# Mutating a nanobody against a DUF4440 protein

The target is a DUF4440 domain-containing protein from Pseudomonadota.

Target sequence: MLLLLLVPAWAWAQTPAALEQADAAWNQLRLHGDAKALAPLLADDWLLTHSDGRVQHKADYLQELATRQRRNTRIDNEDVQVRLHGDTAVITGTSVQAAVSDGKPWQGRFRFTRVWLLRDGQWQMLASHSSRLAETAP

Starting nanobody, numbered sequentially along the chain: EVQLVESGGGLVQPGGSLRLSCAASGGNSNLGTIGWFRQAPGKEREFVAAIQVLLGLTAYADSVKGRFTISADNSKNTAYLQMNSLKPEDTAVYYCAKQRTRRSADWGQGTLVTVSS

This is the structural model for those sequences.
């Protein structure tokens, strides 16, 4: 029987770089509207709080992407930082987005906080919250 | 209950190739993070390679980079280690492990690889 002690090699799987790549995957998949590939990256109890306060759950968000009701044309992250606390990661940053929703184009800068959990050896996003940043004069 | 079964070990000449398999059964339907470790006689168990299946992230020990490739097939709930250009110093019992937490894993019983002319 092997001892159930930590093996140092597992540290690579929980580095800030691995979480930055997870956040990048979240952005690329929703940029391309790939709801099927995005589903396993989100926890079953995932939720999104939009900048206007609307709360959206996993099933509704994925359906919105799959039907192209929301179609992102730009998602660029700035100032992304990862904070690891055990099996929890908090990722913050600024998301510069442009999209067309129900035929209406929009764009904005949003400061986000996203929470990721390590469940059964897999990082999944549990929650995302965004606030719209004030526009600066052009 | 997760059970891991390694296979594919054997005797091979230097420069040869082997493919190890790690089949997971029981537990949930995802592989999560799978690692390969090895232990030669008289040495400590050492890291060989790992894959975080959902994200496609891989890592390798310096001693095997360029020669070994880790991969996974989620439809078969199986991870693989393709070992090419094998050397006598690769001789070891190879173990697969499935990560549970940051500090714990489920382990297989191991498969012996012997590289000798």
């Amino acid at each position: 029987m092997l001892l159930l002690l930590l093996v140092p090699a597992w540290a690579w799987a929980q580095t800030p770089a691995a979480l930055e790549q997870a956040d990048a995957a979240w952005n690329q998949l929703r940029l391309h509207g790939d709801a099927k590939a995005l589903a396993p990256l989100l926890a079953d109890d995932w939720l999104l709080t939009h900048s206007d306060g609307r709360v959206q759950h996993k099933a509704d968000y994925l359906q919105e992407l799959a039907t192209r009701q929301r179609r992102n044309t730009r998602i660029d992250n700035e100032d992304v930082q990862v904070r690891l606390h055990g099996d929890t990661a908090v990722i913050t940053g600024t998301s510069v987005q442009a999209a067309v929703s129900d035929g209406k184009p929009w764009q904005g800068r949003f400061r986000f906080t996203r929470v990721w959990l390590l469940r059964d050896g897999q990082w999944q996003m549990l929650a995302s919250h965004s606030s719209r940043l004030a526009e600066t004069a052009p | 209950e997760v059970q891991l079964v390694e296979s594919g070990g054997g005797l091979v000449q230097p420069g040869g190739s082997l493919r190890l398999s790690c089949a997971a059964s029981g537990g949930n339907s995802n592989l999560g993070t799978i690692g390969w470790f090895r232990q030669a006689p008289g040495k400590e168990r050492e890291f060989v390679a790992a894959i975080q299946v959902l994200l496609g992230l891989t890592a390798y020990a310096d001693s095997v980079k360029g020669r070994f490739t880790i991969s996974a097939d989620n439809s078969k709930n199986t991870a693989y280690l393709q070992m090419n250009s094998l050397k006598p110093e690769d001789t070891a019992v190879y173990y697969c492990a499935k990560q549970r937490t940051r500090r714990s894993a489920d382990w297989g019983q191991g498969t012996l690889v012997t590289v000798s002319s």

All structures and changes in binding described here are computed predictions, not laboratory measurements.

## Around the target's N-terminal stretch and Gly121 loop

The first variant changes Gly32 to Ile in the binder's CDR1 and Ala50 to Val in CDR2, and computed binding goes down. Gly32 only grazes the target's loop from Asp120 to Gln122, while Ala50 rests on target Trp12. Both mutations add branched bulk where space may be short, but the variant cannot be placed reliably, so crowding is only a guess.

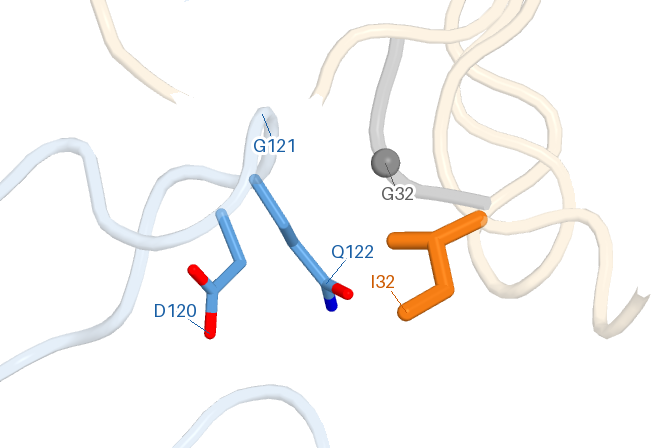
Gly32 to Ile beside target Asp120, Gly121 and Gln122, with the old side chain gray, the new one orange and target residues blue. In every panel, a dashed line is a polar contact in that particular model; only those that persist from model to model count as bonds in the text.

Pairing Ala50 to Val with Arg103 to Asp in CDR3 is predicted to be harmless, though no improvement. Valine reaches target Trp10 as well as Trp12, whereas aspartate gives up arginine's contact with target Leu6. Since valine fits here, Ile32 becomes the likelier culprit in the previous variant. The starting design remains the running best.

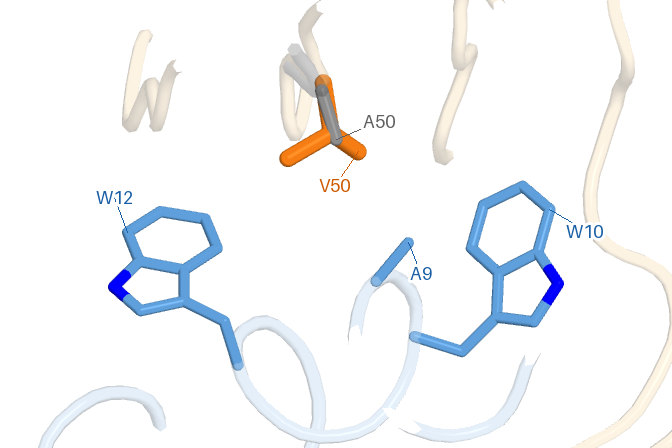
Ala50 to Val near target Ala9, Trp10 and Trp12.

With Leu55 to His in CDR2 and Arg100 to Gln in CDR3, the modelled interaction gets weaker. Leu55 lies against Ala22 on a target helix, while Arg100 makes only glancing contacts. A polar ring may suit that nonpolar spot less well than leucine, although there is no dependable model of this complex to check.

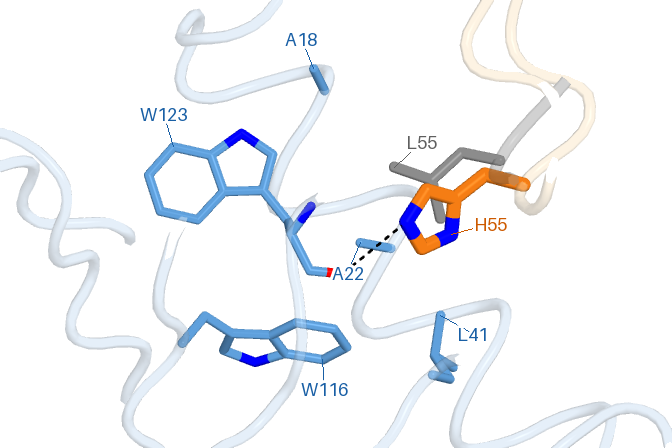
Leu55 to His among target Ala18, Ala22, Leu41 and Trp123.

Changing Asn30 to His in CDR1 and Arg103 to Ile leaves computed binding about level. Histidine settles against target Gln122, which asparagine only brushed. Ile103 lets go of target Leu6, but the binder's framework residue Phe37 picks it up. These small exchanges may cancel, and neither mutation is kept.

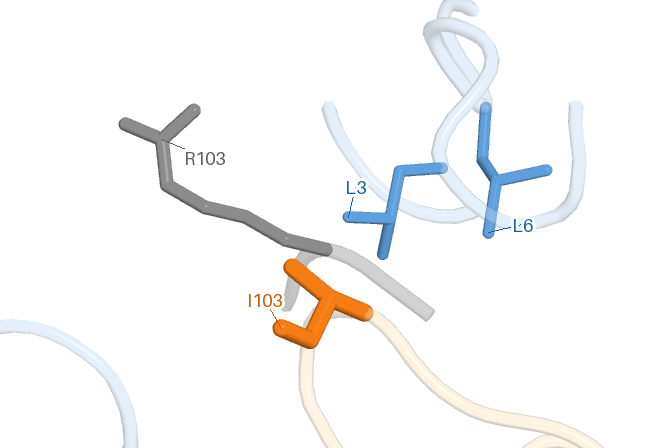
Arg103 to Ile with target Leu3 and Leu6.

Gly35 to Ser in CDR1, combined with Arg103 to His, is disfavored by the calculation. Gly35 lies just within reach of target Trp10, so even a small side chain could get in the way of that large ring. Position 103 has already tolerated two dissimilar replacements, which points toward the serine, but the variant's placement is too uncertain to confirm this.

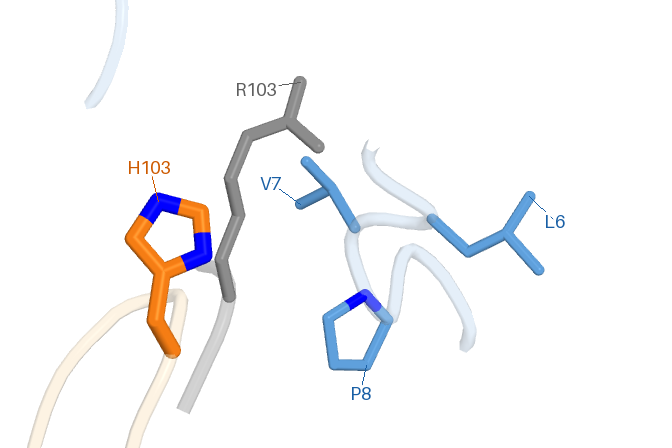
Arg103 to His alongside target Leu6, Val7 and Pro8.

## CDR2 and CDR3 at the target's Ala22 helix and Asp87 loop

The next variant carries Leu57 to Ile in CDR2 and Arg102 to Glu in CDR3, and the modelled interaction gets much stronger. Isoleucine keeps leucine's contacts with target Ala18 and Gln21 and adds Ala22 on the same helix face. Arg102 had hydrogen-bonded to target Gln14; Glu102 instead uses its backbone to bond with target Trp12 and Asp87, while staying against Gly86.

Because these bonds come from the backbone, the gain may reflect how CDR3 sits more than the reversed charge. Neither mutation can be credited alone, and both enter the running best. The neighboring contacts shift too: binder Thr33 and Gln99 now lie against target Trp12 in place of Trp10.

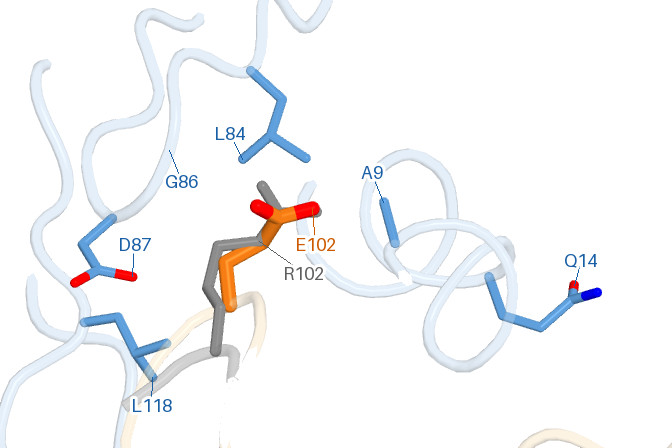
Arg102 to Glu amid target Gln14, Leu84, Gly86 and Asp87.

## The target's Trp12, Gly121 and Pro40 region

On this background, Thr33 to Ile in CDR1 with Arg103 to Leu is predicted to be very harmful. Thr33 touches target Trp12 and hydrogen-bonds to Gly121 through both backbone and side chain. Isoleucine has a similar branch but no hydroxyl. Arg103 now pairs backbone to backbone with target Val7, which leucine could do in principle. That makes position 33 the more plausible cause, though no trustworthy structure emerges.

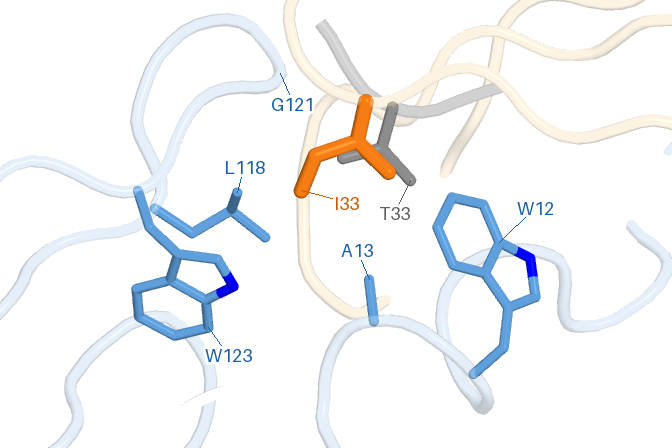
Thr33 to Ile near target Trp12, Leu118 and Gly121.

Computed binding falls sharply with Thr33 to Asp and, in CDR2, Leu54 to Val. Leu54 spans target Pro40, Leu41 and Gln122, a patch that the shorter valine may struggle to cover. Aspartate, meanwhile, would put a charge beside target Trp12 and cannot donate a hydrogen bond as threonine's hydroxyl does. Both explanations are inferred from the old contacts, since the new arrangement is unresolved.

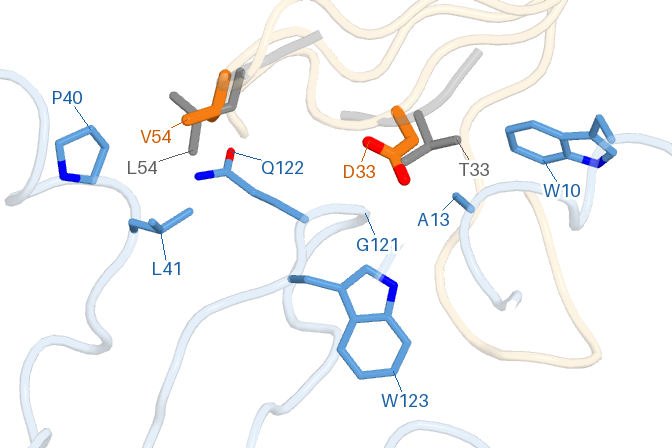
Thr33 to Asp and Leu54 to Val, with target Trp10, Pro40, Leu41 and Gly121.

Gly32 to Ala together with Leu54 to Ile makes the modelled interaction weaker. Alanine gains packing against target Gly121 and Gln122, but Ile54 loses target Leu41, and binder Leu55 loses target Ala25. Leucine and isoleucine are the same size, so the position of the branch may matter. Alternatively, the new methyl at 32 may nudge CDR2 away from the helices.

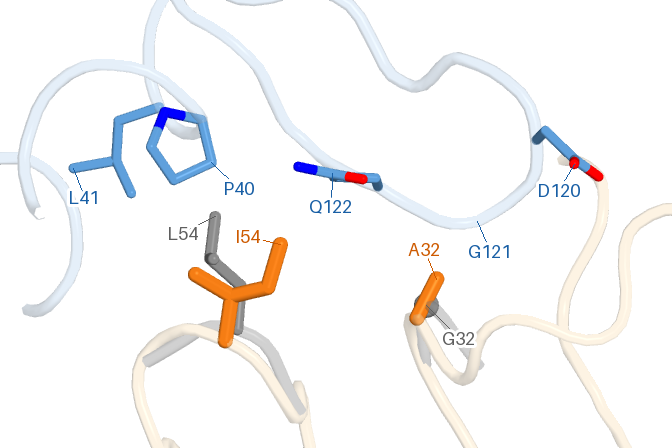
Leu54 to Ile and Gly32 to Ala, with target Pro40, Leu41, Gly121 and Gln122.

Two CDR2 mutations, Gln52 to Arg and Leu54 to Phe, are strongly disfavored by the calculation. Gln52 sits at the edge of target Ala18 and Trp123, largely nonpolar surroundings in which a charge could be costly. Phenylalanine also asks the target's Pro40 patch to accept a rigid ring. The prediction settles on no clear binding mode, so either could be responsible.

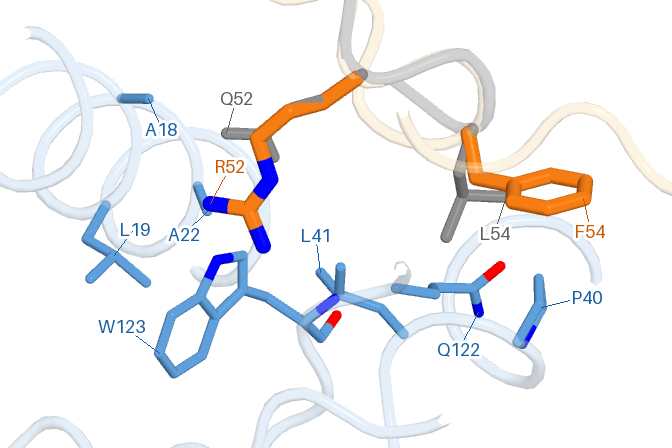
Leu54 to Phe and Gln52 to Arg, overlaid on the running best's pose near target Ala18, Pro40, Leu41 and Trp123.

When Thr33 to Phe is joined by Gln99 to Lys in CDR3, computed binding drops steeply. Both original residues lean on target Trp12 and Gly121, and Gln99 also meets Leu118. Adding a large ring and a positive charge plausibly disrupts this shared site, although the resulting geometry is uncertain.

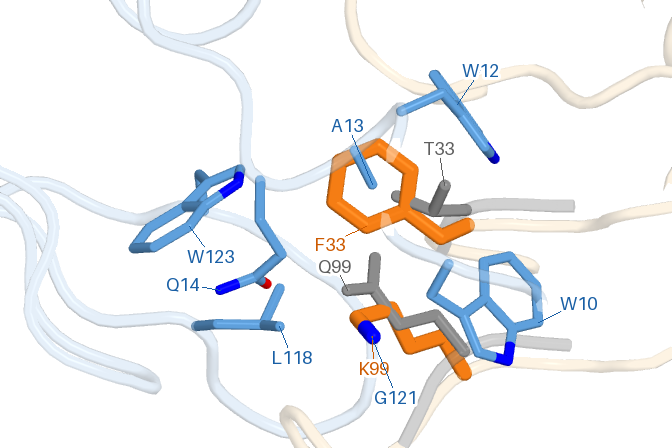
Thr33 to Phe and Gln99 to Lys around target Trp12, Leu118 and Gly121.

Gly32 to Ser plus Ala105 to Phe in CDR3 leaves the modelled interaction far weaker. Gly32 skims target Gly121, and Ala105 skims target Leu5 and Val7. Such light contacts do not explain so large a loss, and the variant has no reliable placement. A residue that touches little does not necessarily have room to grow.

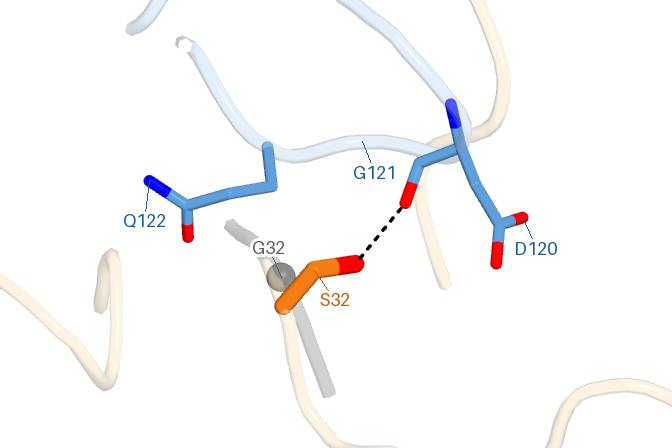
Gly32 to Ser next to target Asp120, Gly121 and Gln122.

## CDR3 at the target's Gly86 and Leu118

Thr101 to Ser and Glu102 to Gln, neighbors in CDR3, are together predicted to be helpful. Serine keeps threonine's faint contacts. Gln102 retains the backbone bond to target Asp87 and the contact with Gly86, loses the bond to Trp12, and gains packing on Leu118. A neutral amide may sit more comfortably than a carboxylate between that leucine and the acidic Asp87, though the serine could also contribute. Both mutations join the running best.

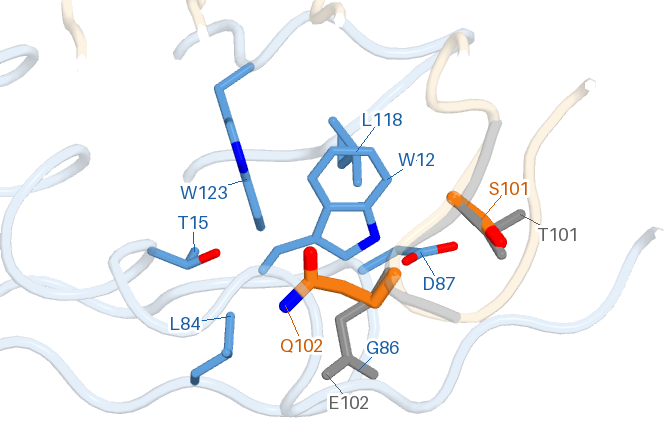
Glu102 to Gln and Thr101 to Ser, with target Trp12, Gly86, Asp87 and Leu118.

## Between the target's helices and its Asp120 loop

Leu54 to Phe, this time with Ser104 to Leu in CDR3, sends computed binding down. Phenylalanine touches target Pro40 and Leu41, just as leucine does in the running best. Leu104 rests on target Leu6, where serine only brushed Val7. These contacts do not account for the decline.

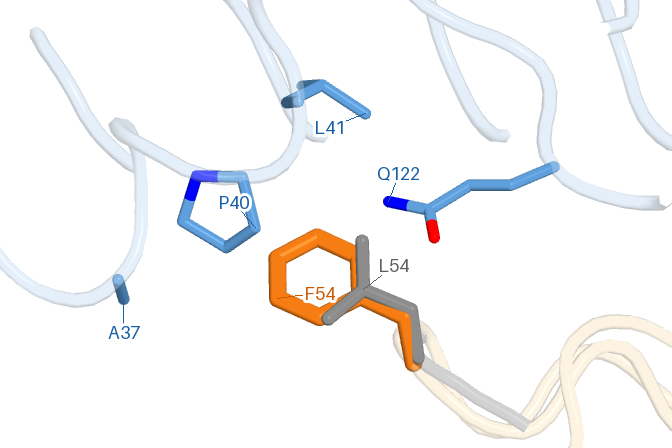
Leu54 to Phe near target Ala37, Pro40, Leu41 and Gln122.

In CDR1, Gly32 to Asn with Thr33 to Ser is heavily disfavored by the calculation. Asparagine gains a hydrogen bond to the backbone of target Asp120. Serine, however, loses threonine's contact with target Trp12 and its bonds to Gly121, despite keeping a hydroxyl. Binder Leu55, Ile57 and Gln99 also shed nonpolar contacts, suggesting that a local change unsettles the wider interface.

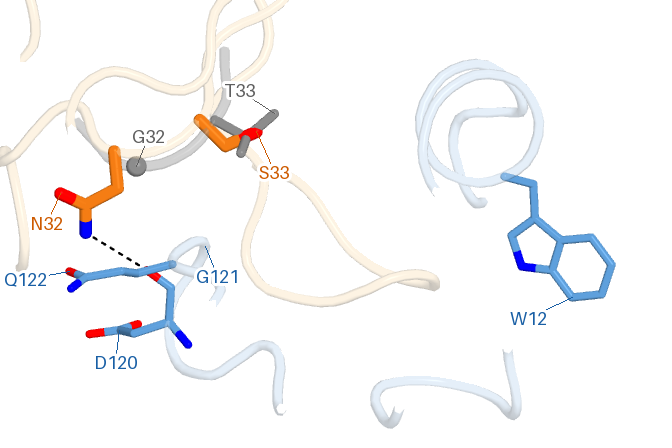
Thr33 to Ser and Gly32 to Asn beside target Trp12, Asp120, Gly121 and Gln122.

With Gln52 to Met and Arg100 to Lys, computed binding goes up. Methionine packs against target Ala18 and Trp123, which glutamine hardly reached. A flexible nonpolar chain seems to suit this spot, consistent with the poor showing of the variant carrying arginine here.

Lys100 loses arginine's backbone bond to target Gly121, and binder Thr33 loses its bonds to that residue too, so these appear dispensable. Elsewhere, binder Asn28 bonds to the backbone of target Asp120, and Gln102 gains a bond to target Trp12 and trades Gly86 for Leu84. The two mutations' effects cannot be separated, and both are carried forward.

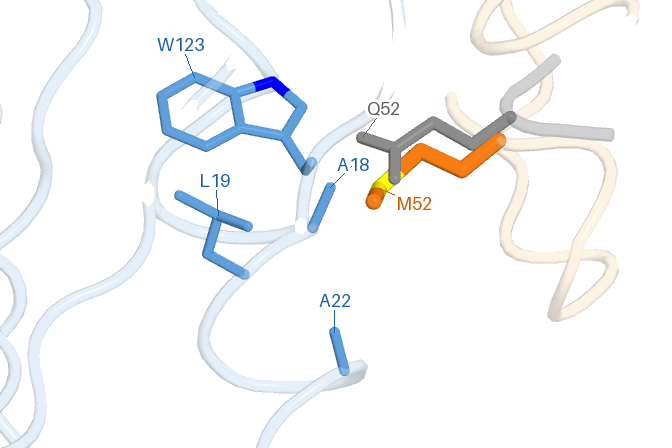
Gln52 to Met among target Ala18, Leu19, Ala22 and Trp123.

Combining Gly32 to Lys with Leu55 to Ile makes the modelled interaction much weaker. Lysine forms a salt bridge with target Asp120, and the hydrogen bonds to target Gly121 return. But where Leu55 bridged target Ala22, Ala25 and Leu41, isoleucine keeps only Leu41, and binder Leu54 comes off Pro40 and Leu41. The polar gains apparently cannot repay the lost hydrophobic packing, and the variant is dropped.

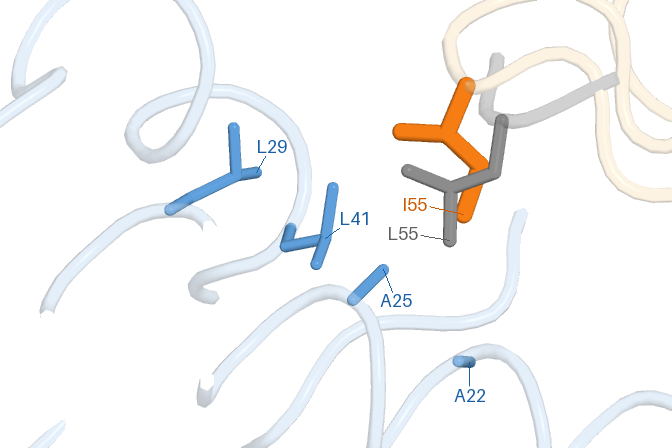
Leu55 to Ile with target Ala22, Ala25, Leu29 and Leu41.

## The whole interface

The best design overall carries Gln52 to Met, Leu57 to Ile, Arg100 to Lys, Thr101 to Ser and Arg102 to Gln, the last by way of glutamate. Its interface is modelled with confidence, and its predicted binding is far better than that of the start.

Final sequence: EVQLVESGGGLVQPGGSLRLSCAASGGNSNLGTIGWFRQAPGKEREFVAAIMVLLGITAYADSVKGRFTISADNSKNTAYLQMNSLKPEDTAVYYCAKQKSQRSADWGQGTLVTVSS

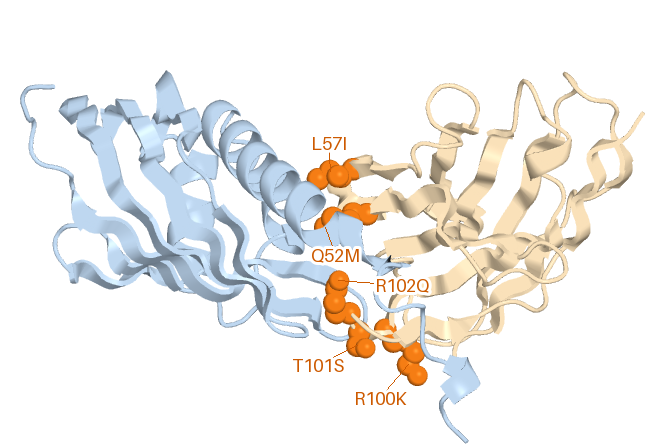
The final complex, with the target pale blue, the binder pale orange and side chains that differ from the start as orange spheres.

The predictions favor a nonpolar CDR2 fitted to the target's helices: Met52 on target Ala18 and Trp123, Leu54 on Pro40 and Leu41, Leu55 across Ala22, Ala25 and Leu41, and Ile57 along Ala18, Gln21 and Ala22. Shape seems to matter, since every variant replacing Leu54 or Leu55 is disfavored, even with isoleucine.

Around target Trp12, the favored design keeps Thr33, Ala97 and Gln99. Nearby, it has a neutral, polar Gln102 that hydrogen-bonds to target Trp12, Thr15 and Asp87. The binder's Arg103 backbone and framework Trp107 hold target Val7, while Phe37 meets Ala11.

The calculations argue against giving Gly32 a side chain, replacing Thr33, putting arginine at 52, or gaining polar contacts at target Asp120 at the expense of helix packing. Because every variant pairs two mutations, each of these preferences is an inference from the overall pattern.